The target was a bacterial protein containing a polymerase nucleotidyl transferase domain. Its binding site combined a largely hydrophobic helix face, strands bearing acidic side chains, and the neighbouring loops and helical turns.

Target sequence: MQRDEILSILREHQLELDTLGVSSLALFGSVARGDAGPESDIDILVDFARPVGLFEFVQLQMRLEALLGRRIDLVTLDAIRDTMRKHILSEAMYAT

The binder was an 85-residue miniprotein that met this site mainly through two helices.

Starting binder sequence: DPIVRHILGLVGDLIARDLPAIRRLPPAERRFMFRQAARLAATRFKYPGVKSRVRVFQRPDGTIVIRAKVPDASGRITYYAFELQ

All structures and binding outcomes here were computed predictions, and none was measured in an experiment. Each design was compared with the parent sequence, meaning the best design up to that point.

## Design 1: D18K+T43I

Variant D18K+T43I, modelled against the target, showed a large loss in predicted affinity. Binder Asp18 had hydrogen-bonded to the backbone of target Leu54 and Phe55, while binder Thr43 lay against target Asp73. The substitutions reversed one charge and put a hydrophobic group at a position facing an acid. The variant could not be placed reliably, and either change might have been responsible.

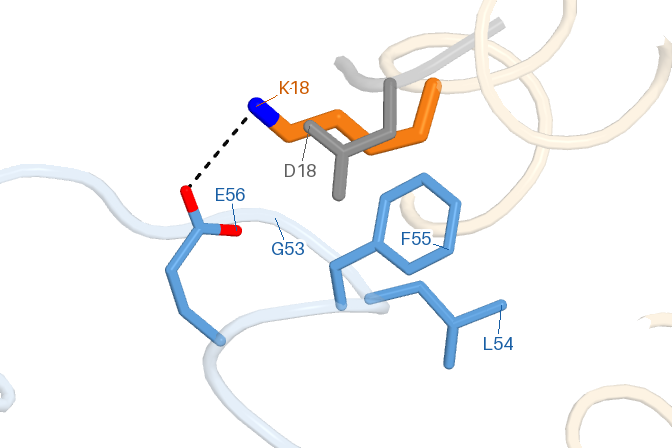
D18K beside target Gly53, Leu54, Phe55 and Glu56, with the old side chain gray, the new one orange and target residues blue. Each close-up shows one of several predicted models, with close polar atoms joined by dashes; the text counts only contacts that most of the models share.

## Design 2: D18L

The D18L variant was predicted to bind the target far worse. No dependable complex emerged, and this time only binder Asp18 had changed. It had sat at the start of a target helix, where backbone NH groups lack their usual partners. A carboxylate can cap such groups and leucine cannot, which probably explained the loss.

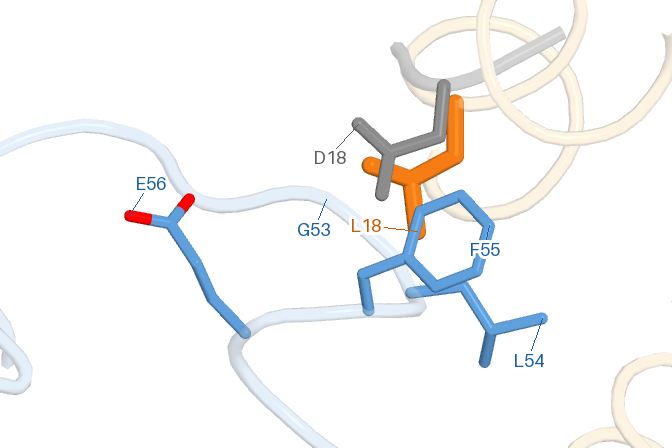
D18L laid onto the parent's pose, near target Gly53, Leu54, Phe55 and Glu56.

## Design 3: R44F+Y47H

Next to the parent sequence, the R44F+Y47H variant was predicted to bind better. In the binder's second helix, Phe44 kept arginine's contacts with target Phe57 and Ala79 and added Val75, a nonpolar patch plausibly better suited to an aromatic ring. Binder His47 still touched target Phe28, Asp43 and Val75, but lacked tyrosine's hydrogen bond to Asp43.

Nearby, binder Lys46 exchanged a salt bridge to target Asp43 for one to Asp41, and binder Pro48 gained a backbone hydrogen bond to target Arg81. The two substitutions' contributions could not be separated, and both were carried forward.

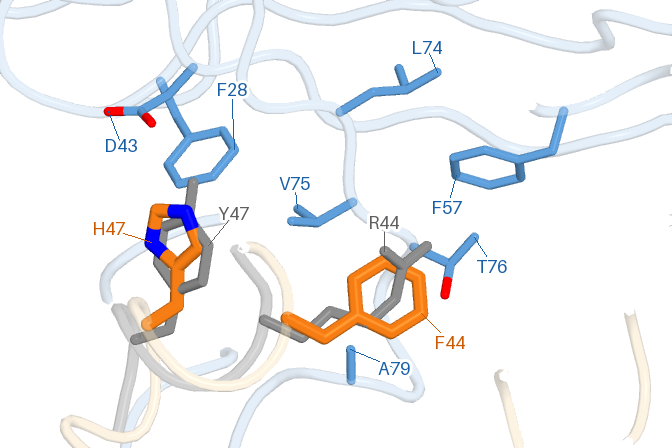
R44F and Y47H among target Phe28, Asp43, Phe57, Val75 and Ala79.

## Design 4: L14P+A21I

For variant L14P+A21I, computed affinity fell sharply. In the first helix, binder Leu14 had nestled among target Val52, Gly53, Leu54 and Phe57, and binder Ala21 had touched target Phe55. Proline tends to break helices, and isoleucine needs more room than alanine. Either could explain why no reliable bound arrangement was found.

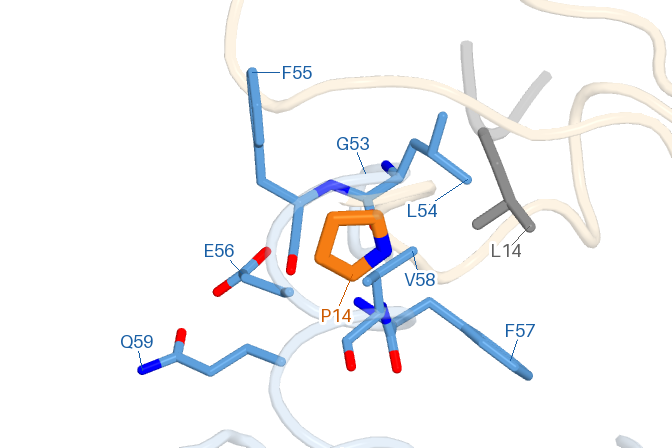
L14P superimposed on the parent's pose, beside target Gly53 through Gln59.

## Design 5: L10K+F44K

The L10K+F44K variant was expected to bind much more weakly. Binder Leu10 had contacted target Asp78 and Ala79, whereas Lys10 formed a salt bridge with Asp78 and left Ala79. Binder Lys44 retained target Ala79 but lost Phe57 and Val75, and binder His47 came away from target Phe28 and Asp43. The new charge pair apparently could not repay the lost packing.

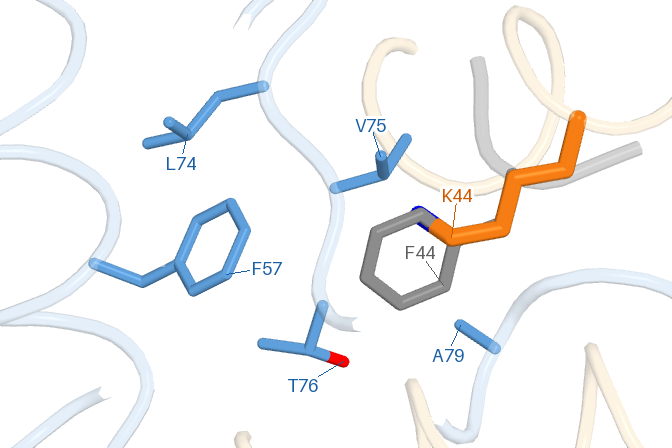
F44K with target Phe57, Leu74, Val75, Thr76 and Ala79.

## Design 6: I22L

Compared with the parent sequence, the I22L variant was predicted to bind about equally well. Binder Leu22, like isoleucine before it, rested on target Leu54 and Phe55. These isomers differ only in branching, and this part of the first helix seemed to accept either shape. The parent sequence kept Ile22.

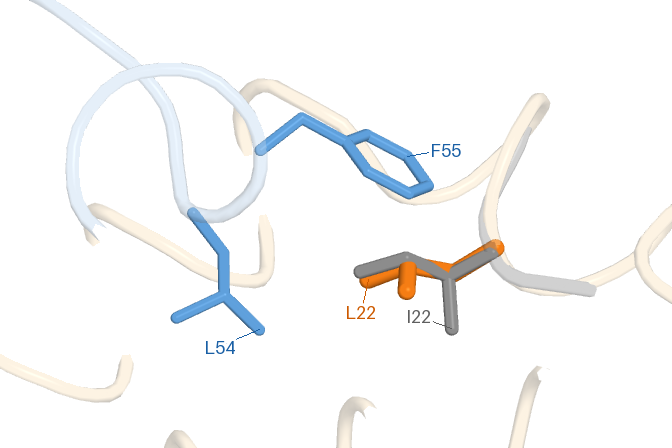
I22L against target Leu54 and Phe55.

## Design 7: A37L+V50I

Variant A37L+V50I showed a large drop in modelled affinity. Binder position 37 touched target Leu54 before and after, and binder loop position 50 only grazed target Arg81 in both cases. Two salt bridges disappeared elsewhere, from binder Asp1 to target Arg81 and from binder Lys46 to target Asp41. The larger Leu37 may have nudged the binder out of place, but the local contacts did not explain the loss.

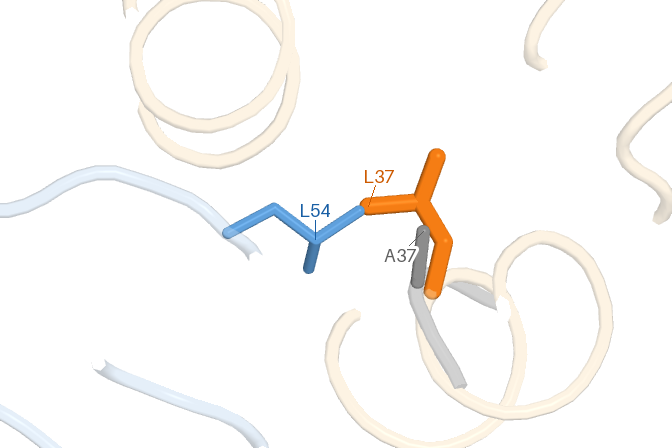
A37L beside target Leu54.

## Design 8: L14Y+D18L

The L14Y+D18L variant bound far worse in the prediction. Its position on the target was too uncertain to assign contacts. Tyrosine may have crowded the space that binder Leu14 filled beside target Val52 and Phe57. However, D18L had already caused a large predicted loss alone, so this pair revealed little about tyrosine itself.

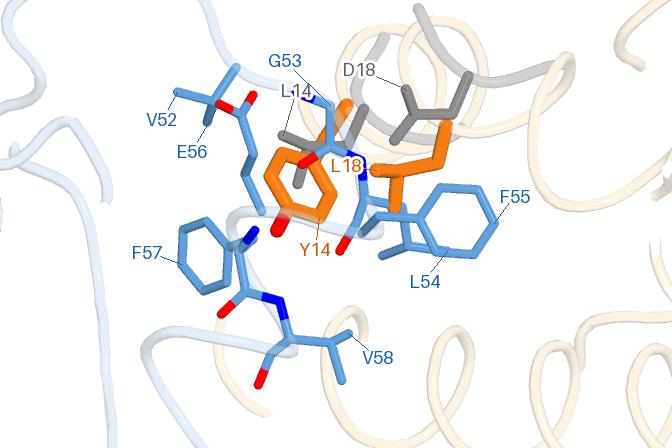
L14Y and D18L laid onto the parent's pose, along target Val52 through Val58.

## Design 9: L10E+D18M

Relative to the parent sequence, the L10E+D18M variant was predicted to bind far less tightly, and it yielded no trustworthy complex. Methionine at binder position 18, like lysine and leucine, lacked the carboxylate that had engaged the target backbone. Glutamate at binder position 10 may also have been repelled by target Asp78, which leucine had touched.

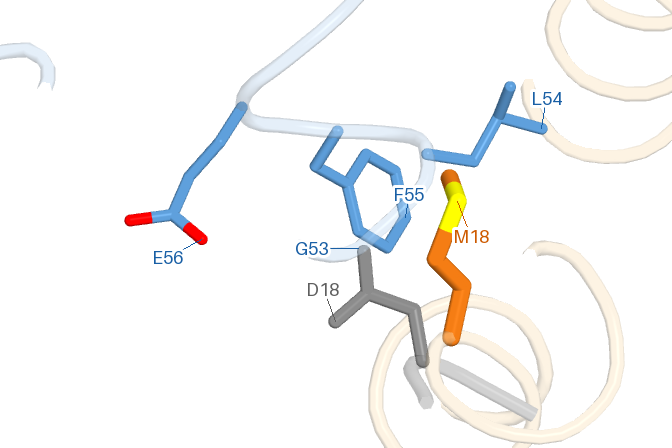
D18M overlaid on the parent's pose, near target Gly53 through Glu56.

## Design 10: I15F+R17E

Variant I15F+R17E suffered a large loss in computed affinity. Binder Phe15 made fuller contact with target Leu54 than isoleucine had. Binder Glu17 kept target Gly53, but lost arginine's contact with Pro51 and its hydrogen bond to the Val52 backbone. The salt bridge from binder Asp1 to target Arg81 also vanished. A carboxylate cannot donate a hydrogen bond to a carbonyl as arginine can, a plausible cause, although the bulk of Phe15 may have contributed.

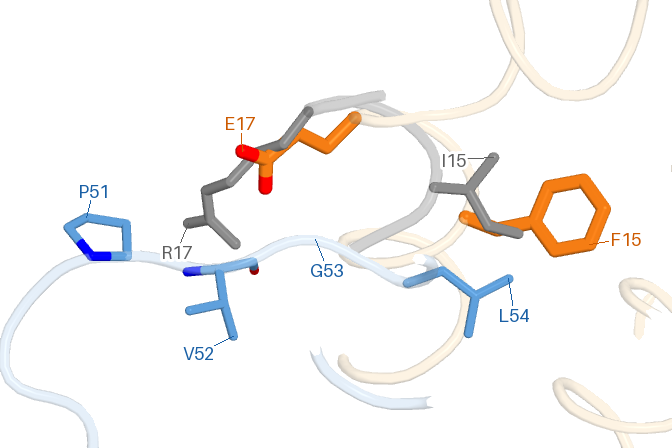
I15F and R17E with target Pro51, Val52, Gly53 and Leu54.

## Design 11: A21F

The A21F variant was predicted to bind the target much worse. The methyl group of binder Ala21 had rested against target Phe55, and with a ring in its place no convincing complex formed. Aromatic rings can pair favorably when they have room, but this single substitution suggested that the space was too tight.

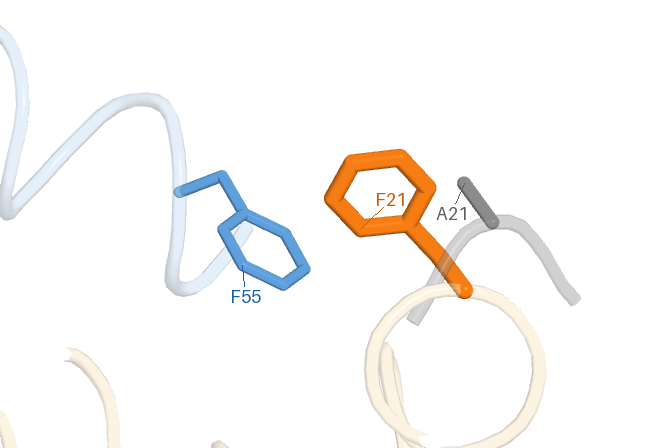
A21F beside target Phe55.

## Design 12: R39Q+L40I

Against the parent sequence, the R39Q+L40I variant was modelled as binding better. Binder Arg39 had formed a salt bridge with target Glu65 and a hydrogen bond to the Ile72 backbone, but lay close to the like charge of target Arg71. Neutral Gln39 gave up both bonds and only brushed Arg71. Binder Ile40 preserved leucine's contact with target Phe57, while binder Phe32 lost touch with target Met62.

Relief of repulsion may have outweighed these losses, or isoleucine may have fitted better. Both substitutions entered the parent sequence.

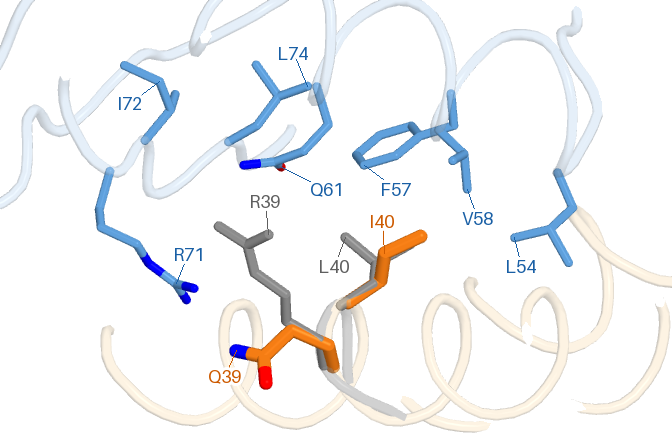
R39Q and L40I near target Phe57, Val58, Gln61, Arg71 and Ile72.

## Design 13: L10I+M33F

Variant L10I+M33F showed essentially no change in predicted affinity. Binder Ile10 still met target Asp78 and Ala79, and binder Phe33 covered target Leu54, Phe55 and Val58 as methionine had. Both substitutions preserved hydrophobic character and the same partners, probably explaining the tolerance. Neither was kept.

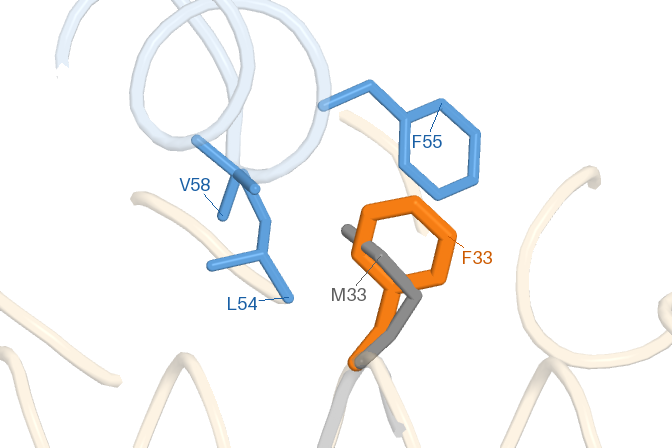
M33F against target Leu54, Phe55 and Val58.

## Design 14: A21L+T43Y

The A21L+T43Y variant was computed to bind far more weakly. Both substitutions enlarged small binder residues, Ala21 facing target Phe55 and Thr43 facing target Asp73, and the variant had no reliable placement. Crowding at position 21 would agree with the isoleucine and phenylalanine results, leaving the effect of Tyr43 unresolved.

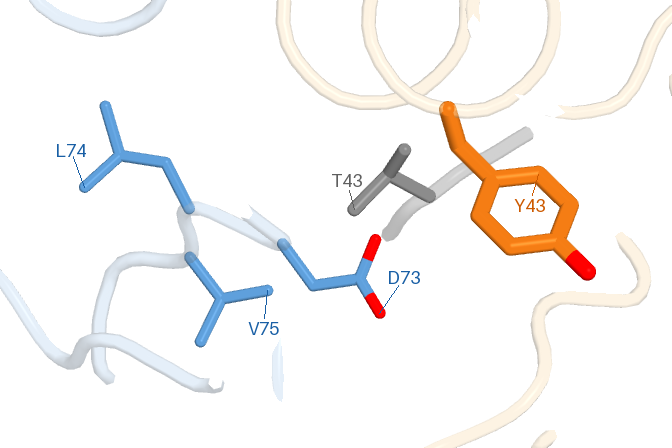
T43Y beside target Asp73, Leu74 and Val75.

## Design 15: L14S+M33I

Next to the parent sequence, the L14S+M33I variant was predicted to bind far worse, with no well-defined bound structure. Small, polar serine probably could not replace the packing of binder Leu14 against target Val52, Leu54 and Phe57. Binder position 33 had accepted phenylalanine, but beta-branched isoleucine might have fitted differently, so the loss could not be assigned to serine alone.

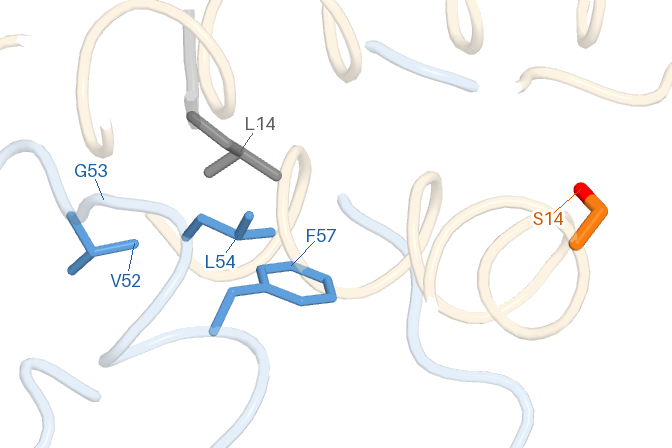
L14S laid onto the parent's pose, among target Val52, Gly53, Leu54 and Phe57.

## Design 16: P48N

Variant P48N, modelled against the target, gained predicted affinity. At the end of the second helix, binder Asn48 retained proline's packing and backbone hydrogen bond with target Arg81, and added hydrogen bonds to the backbone of Ala79 and Arg81. Neighbouring binder His47 also gained hydrogen bonds to target Asp43 and Asp73. The amide side chain offered polar groups that proline lacked, and the richer network likely explained the gain. The substitution was kept.

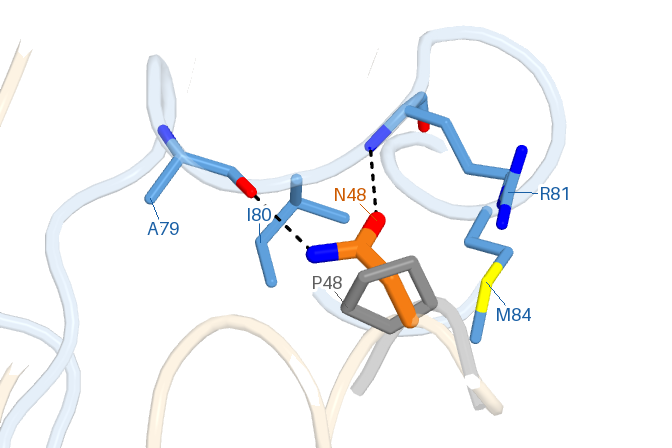
P48N with target Ala79, Ile80, Arg81 and Met84.

## What the predictions favored

The best design overall carried R39Q+L40I+R44F+Y47H+P48N. Its interface was modelled with confidence, and it was predicted to bind far better than the starting sequence.

Final binder sequence: DPIVRHILGLVGDLIARDLPAIRRLPPAERRFMFRQAAQIAATFFKHNGVKSRVRVFQRPDGTIVIRAKVPDASGRITYYAFELQ

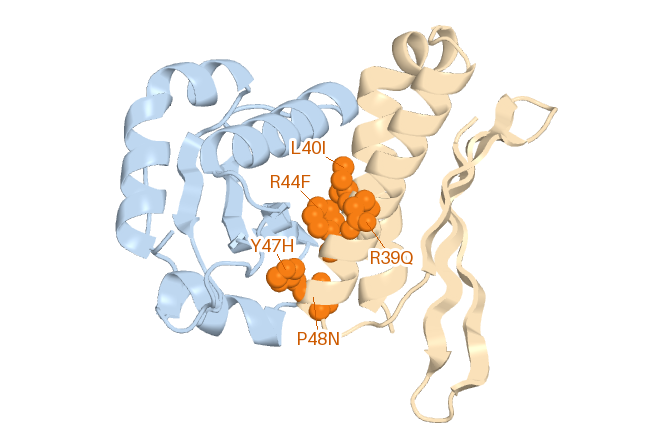
The whole final complex, with the target pale blue, the binder pale orange and side chains that differ from the start as orange spheres.

On the binder's first helix, the predictions favored a close fit around the start of the target's Leu54 helix. That meant aspartate at 18 to cap the backbone, a small alanine at 21 against target Phe55 and, on the evidence of paired substitutions, leucine at 14 and arginine at 17. Binder positions 10 and 22, and 33 on the second helix, tolerated some hydrophobic exchanges.

Along the rest of the second helix, the favored combination placed alanine at 37, neutral glutamine at 39 near target Arg71, and hydrophobic Ile40 and Phe44 against target Phe57. Polar residues completed the interface, with binder Lys46 and His47 engaging the target's aspartates and Asn48 bonding to its backbone.

The predictions argued most directly against removing the carboxylate at binder position 18 or adding bulk at 21. Less certainly, because these changes came in pairs, they disfavored charges at 10 and 44, proline or serine at 14, an acid at 17 and a larger side chain at 37.